# Fitting a minibinder to a LysR substrate-binding domain

The binder covers a surface made of a short strand, the loop that follows it and a largely nonpolar patch on neighbouring helices. This surface belongs to the target, a LysR substrate-binding domain-containing protein from Eubacteriales.

Target sequence: MWQVGVWEPEEPVSPLLVELAEGAGCLIRACCAPHPTWNTPLDLLVVAPHGPRAVCLPRCRAALVPGDVAPPQCSAPPPIWVSYGCASRNTLTLSSLTAHSAAVAVQREFPHLGGGIVERQELVLPYSGPAPLPFLAQVGTALLLGLLP

Starting minibinder, 92 residues: MRRFSAEELENLSSEELVELFFAFVVFFHRRYGGGREEEMPRALREFLRENGIEVSEEAFERLLRRMRIYWRLFRHQIRRLIEALEEEERRQ

The two are predicted to dock like this:
């Protein structure tokens, strides 16, 4: 059972992930506090858009973080660190939108928690909202859990 | 939706998978009402059979896994599609 923490003090992402908990082998734990505490180590930390900038991150195996702003401070970053956002420097960015789909660019490969590799690619996925940043967090979570190709 | 061959189902691009997924969601809604996830394996077999598509059990399990992931992940898009279908049906 993957332990997934979602740190969402400003803009929620966990509602987009709740349906994955059963059947996907993960437990989603949301925290809205500006100073989150986690009782157990995390397999994945998801930092929602507009999250706090200068906080000590919990111990985790992987982190998915917004990359359009300064990253959270971390003296010992996890071995898997994936950024998302609109800027082209991010690992995950949005390359196009249509009425019913979005193309997500994986701009560099990274390992996922299941032991495989998420390759450089462009993925066309269903989309009709939410806003672009929460959507990228949703997709990044699924990729890091090894649920998407 | 265009027709998919068995060969195409084994080599889907992500764009083709989205197209197939939406076609399946429409079928699932029409045949199973609320579209309960536990009915999805049966619905997917019926969908493939009615489209004249034969796939190995391994290919079926891979497709089912992808459909379940999309079903869980893209709830908002599914809800909007279902709402549009229900509105259209009430007009008839």
């Amino acid at each position: 059972m993957w332990q997934v923490g979602v740190w969402e003090p400003e803009e929620p992402v966990s509602p987009l992930l709740v349906e994955l908990a059963e059947g996907a082998g993960c437990l989603i734990r949301a925290c809205c506090a500006p100073h989150p505490t986690w009782n157990t180590p995390l397999d994945l930390l998801v930092v929602a858009p507009h999250g706090p900038r200068a906080v000590c991150l919990p111990r985790c195996r992987a982190a998915l973080v917004p990359g359009d702003v300064a990253p959270p401070q971390c003296s010992a970053p996890p071995p898997i660190w994936v950024s998302y956002g609109c800027a082209s420097r991010n690992t995950l960015t949005l390359s196009s939108l249509t009425a019913h789909s979005a193309a997500v660019a994986v701009q560099r490969e990274f390992p996922h928690l299941g032991g495989g590799i998420v390759e450089r690619q462009e993925l066309v996925l269903p989309y009709s909202g939410p806003a672009p940043l929460p959507f990228l967090a949703q997709v990044g979570t699924a990729l890091l859990l090894g649920l998407l190709p | 939706m265009r027709r998919f061959s068995a060969e195409e189902l084994e080599n889907l691009s992500s764009e083709e998978l989205v197209e197939l997924f939406f076609a399946f969601v429409v079928f699932f809604h029409r045949r199973y009402g609320g579209g309960r996830e536990e009915e999805m394996p049966r619905a997917l077999r019926e969908f493939l059979r009615e489209n004249g598509i034969e796939v190995s059990e391994e290919a079926f399990e891979r497709l089912l896994r992808r459909m379940r992931i999309y079903w869980r992940l893209f709830r908002h898009q599914i809800r909007r599609l279902i709402e549009a279908l229900e509105e259209e049906e009430r007009r008839q």

All structures and binding changes here come from computational prediction, with nothing measured in the lab. Each mutant is made from, and compared with, the best binder so far, called the working design.

## L73F

Binder L73, in helix 4, lies against target L20, Q138, A142 and L148. Does a larger, aromatic side chain suit this spot?

Predicted affinity falls sharply. Phenylalanine keeps the backbone hydrogen bond to target Q138 and reaches V139, but loses L148. The ring may be too bulky to sit well, and leucine stays.

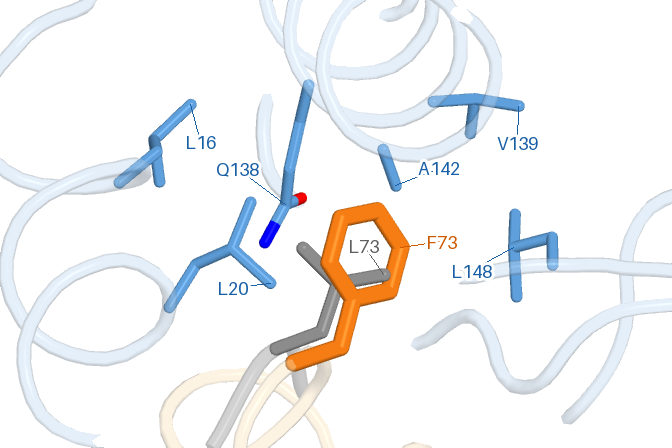
L73F, with the old side chain gray, the new one orange and target residues including L20, Q138, V139 and L148 blue. Each close-up shows one of several predicted models, with close polar atoms joined by dashes; a bond that most other predictions lack is treated as absent in the text.

## V18I

In helix 2, binder V18 rests on the target strand at V124, L125 and P126. Is there room for one more carbon?

The mutant is predicted to bind far more weakly and is dropped. It has no reliable placement on the target, so crowding against the strand is only a guess.

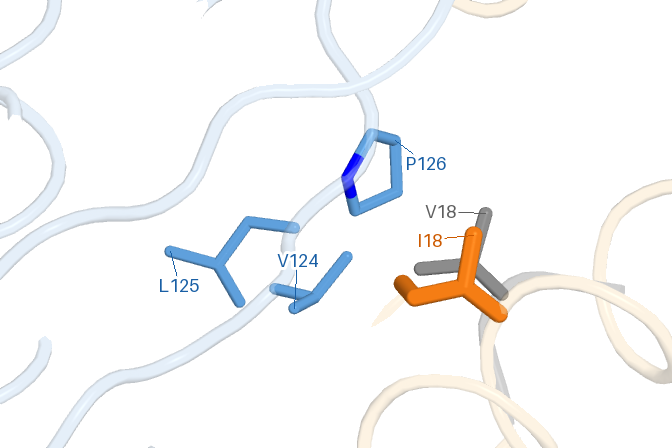
V18I beside target V124, L125 and P126.

## I69K + F74A

Binder I69 grazes target L147, while F74, in a binder loop, leans on target L125 and P126. What happens when they become lysine and alanine?

The pair is expected to hurt badly, and no dependable bound structure emerges. Losing nonpolar surface is a plausible cause, though neither mutation can be blamed alone. Both are discarded.

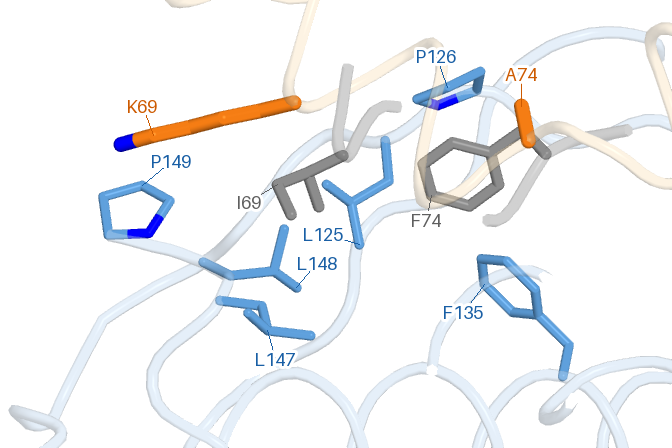
I69K + F74A near target L125, P126, F135 and L147.

## E54D + L73F

Binder E54 sits in a loop without lasting target contact, and L73 meets target L20, Q138, A142 and L148. How does phenylalanine fare alongside a shorter acid?

Again predicted affinity falls steeply, this time with the binder's position uncertain. L73F does similar damage alone, so it is the likelier cause. The starting binder remains the working design.

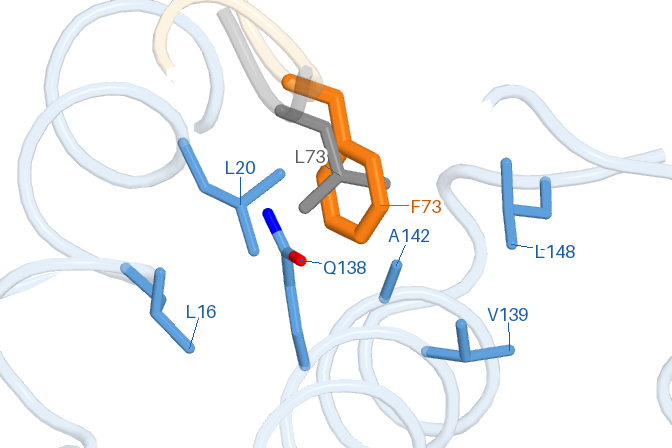
L73F among target L16, L20, Q138, V139, A142 and L148.

## L81I

Binder L81, in helix 5, has no consistent partner on the target. Can moving its branch point matter?

The modelled interface improves, and L81I joins the working design. I81 touches target H100, binder I69 reaches target L148, and binder R72 lies against target L20 and hydrogen-bonds to its backbone. Binder V18 and L73 give up some contacts, so the gain may reflect a wider resettling of the helices.

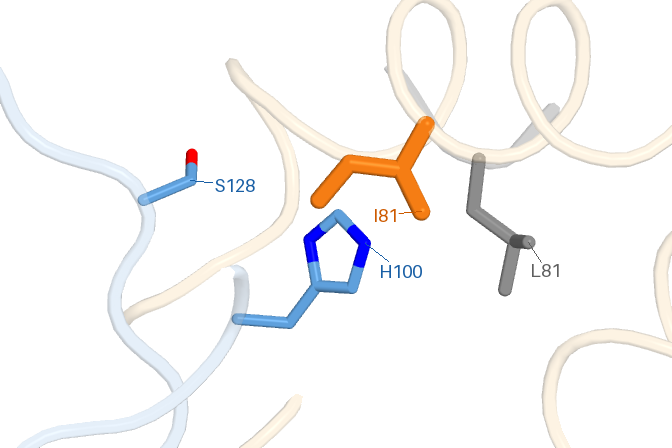
L81I with target H100 and S128.

## Q77M

Binder Q77, in helix 5, now hydrogen-bonds to target S128. How does methionine, similar in length but nonpolar, compare?

It is predicted to be strongly deleterious, so glutamine stays. M77 lies along target P126, Y127 and S128, but the hydrogen bond is gone. Nonpolar contact seems a poor substitute for an amide beside this loop.

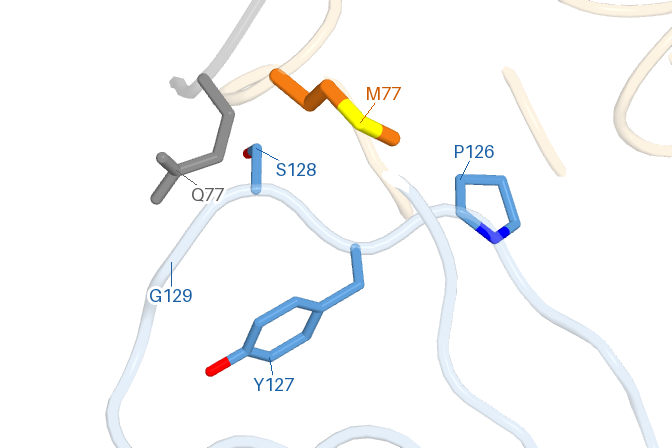
Q77M along target P126, Y127, S128 and G129.

## R80G

In the working design, binder R80 makes no sustained contact with the target. What follows from removing its side chain?

The change is predicted to be neutral and is not kept. Glycine makes no contact either, which probably explains the tolerance. Elsewhere, binder I69 and R72 lose their recent contacts while V18, Y70 and L73 gain others.

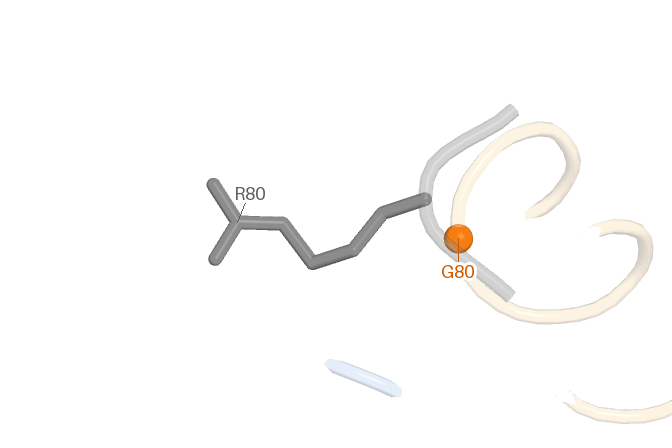
R80G, with no target residue near enough to show.

## F74R

Binder F74 currently covers target P126, Y127 and S128. What does a long, charged arginine do in its place?

Predicted affinity falls, and phenylalanine is retained. R74 hydrogen-bonds to target Q138 and the G129 backbone and touches P126, Y127 and F135, while binder I81 leaves target H100. The new bonds may not repay the cost of putting a charge among nonpolar groups.

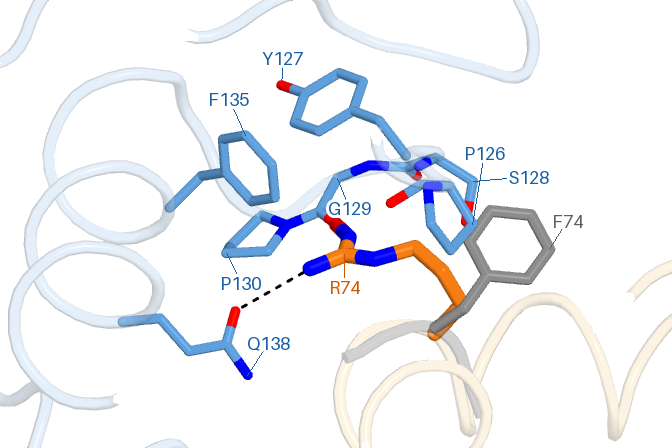
F74R amid target P126, Y127, G129, F135 and Q138.

## F28M + R66K

Neither binder F28, in helix 2, nor R66, in helix 4, holds on to the target. Do fairly conservative swaps there register?

The modelled interface deteriorates, and the pair is set aside. Neither new residue engages the target. Binder I69 and R72 lose contacts, but the same losses accompany the neutral R80G, so the contacts do not explain this result.

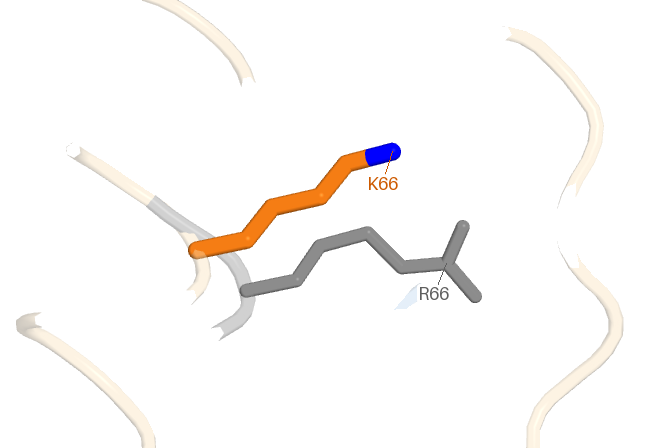
R66K, with no target residue within drawing range.

## F22N + L73V

Binder F22 presses on target H100 and P126, and binder L73 now meets target L20 and Q138. What comes of shrinking both and making the first polar?

This mutant is predicted to bind more tightly and becomes the working design. N22 hydrogen-bonds to the backbone of target H100. V73 nestles against target L20 and L148, and its backbone bonds to Q138. Smaller side chains may let the binder seat better, but the credit cannot be divided between them.

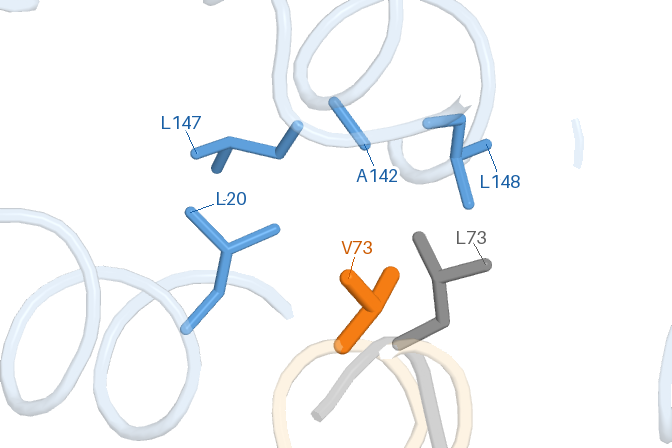
L73V near target L20, A142, L147 and L148, with the old binder overlaid on the new pose.

## E83R

Binder E83, in helix 5, has no regular contact with the target. Does reversing its charge make a difference?

Predicted affinity is essentially unchanged. Arginine finds no partner either, suggesting that this position lies outside the interface. Glutamate stays.

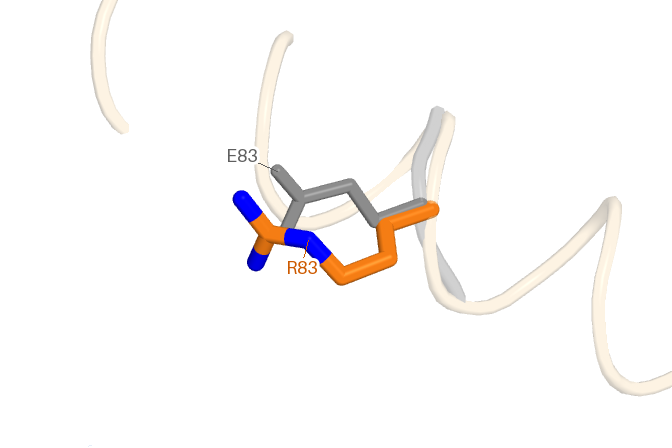
E83R, with no target residue close enough to appear.

## N22Q

Binder N22 bonds to the backbone of target H100. What if the same amide sits one carbon farther out?

The modelled interface deteriorates markedly, so asparagine remains. Q22 still makes the bond, but binder I69 leaves target P149, and binder Q77 and R80 rearrange along the target loop. The extra length may displace the binder, although the contacts give no firm explanation.

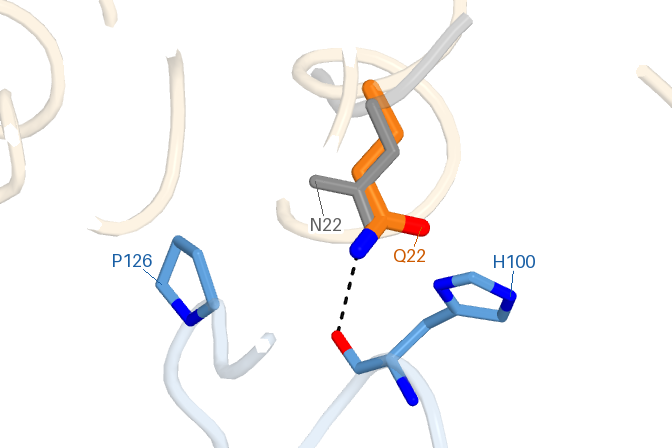
N22Q next to target H100 and P126.

## H76Y + L85H

Binder H76 touches target L16, and farther along helix 5, binder L85 touches target H100. How do tyrosine and histidine serve in their places?

Together they are predicted to be neutral, and neither is adopted. Y76 keeps target L16 and adds G129 and P130, whereas H85 loses target H100. Binder Q77 trades its bond to the target S128 backbone for one to Q138. Gains and losses may cancel.

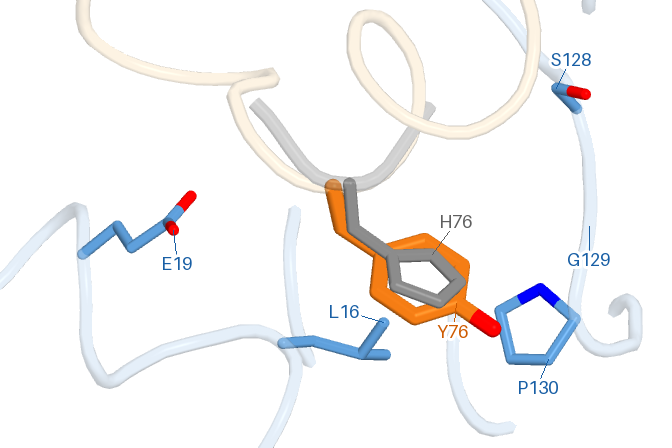
H76Y with target L16, E19, S128, G129 and P130.

## H76G + Q77A

Binder H76 rests on target L16. Its neighbour Q77 lies against target P126, Y127 and F135 and bonds to the backbone of S128 and G129. What does trimming both do?

The mutant is predicted to bind much more weakly and is rejected. The G76 backbone bonds to target E19, but A77 only brushes target S128. Losing the glutamine's bonds is a likely cause, though glycine could also loosen the helix.

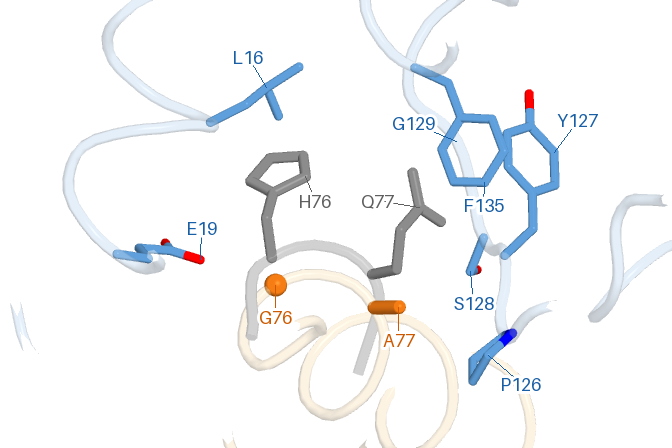
H76G + Q77A near target L16, E19, P126, S128 and G129.

## V73I

Binder V73 fits against target L20 and L148, with a backbone bond to Q138. How does the slightly larger isoleucine do?

It is expected to hurt greatly, and valine is kept. I73 preserves those contacts and adds target A142, but binder Y70 loses its bond to the target V124 backbone, and binder F74 leaves target L148. The added bulk may push these neighbours out of place.

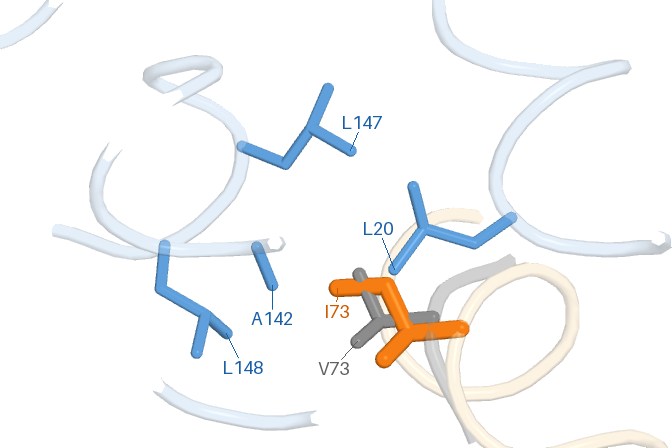
V73I against target L20, A142, L147 and L148.

## Q77V

Binder Q77 both touches target P126, Y127 and F135 and bonds to the loop backbone at S128 and G129. Does a compact, nonpolar valine suit the position?

Predicted affinity falls a long way, leaving the working design as it is. V77 reaches only target P126 and Y127 and forms no hydrogen bonds to the target. As with methionine and alanine, the missing amide is the probable reason.

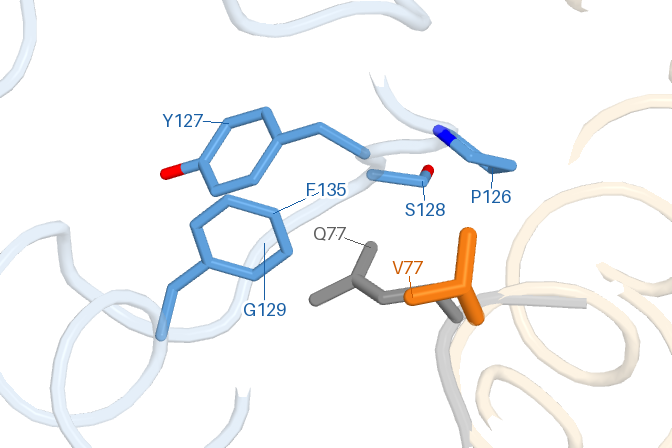
Q77V beside target P126, Y127, S128, G129 and F135.

## What the target wants from a binder

The best design carries F22N + L73V + L81I and is predicted to bind far more tightly than the start, with a confidently modelled interface.

Final sequence: MRRFSAEELENLSSEELVELFNAFVVFFHRRYGGGREEEMPRALREFLRENGIEVSEEAFERLLRRMRIYWRVFRHQIRRIIEALEEEERRQ

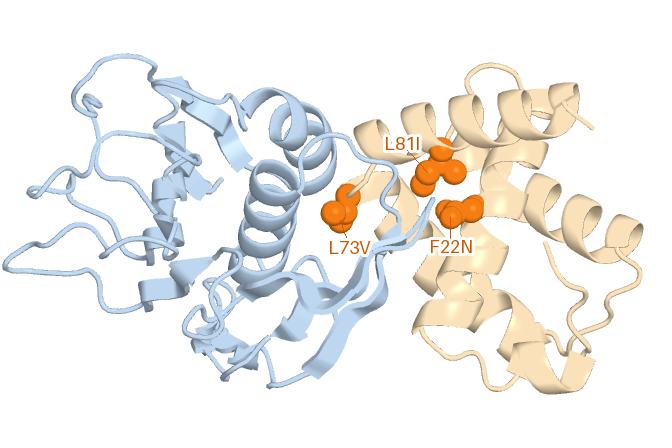
The final complex, with the target pale blue, the binder pale orange and the side chains changed by F22N + L73V + L81I as orange spheres.

The predictions favor nonpolar cover for the target strand from V124 to P126, supplied by binder V18, F21, Y70, F74 and I81. F74 also reaches target F135, V139 and L148, and its aromatic ring is preferred to arginine. Isoleucine is preferred to leucine at binder position 81.

Where the target exposes backbone, the predictions favor amides of suitable length: glutamine at binder position 77 for target S128 and G129, and asparagine over glutamine at binder position 22 for target H100. Against target L20 and L148, they favor a small valine at binder position 73.

The binder changes to avoid, by these predictions, are extra bulk at 18 or 73, a charge at 74 and a nonpolar residue at 77. Position 83 appears tolerant, but F28M + R66K shows that even residues without target contacts can matter to predicted affinity.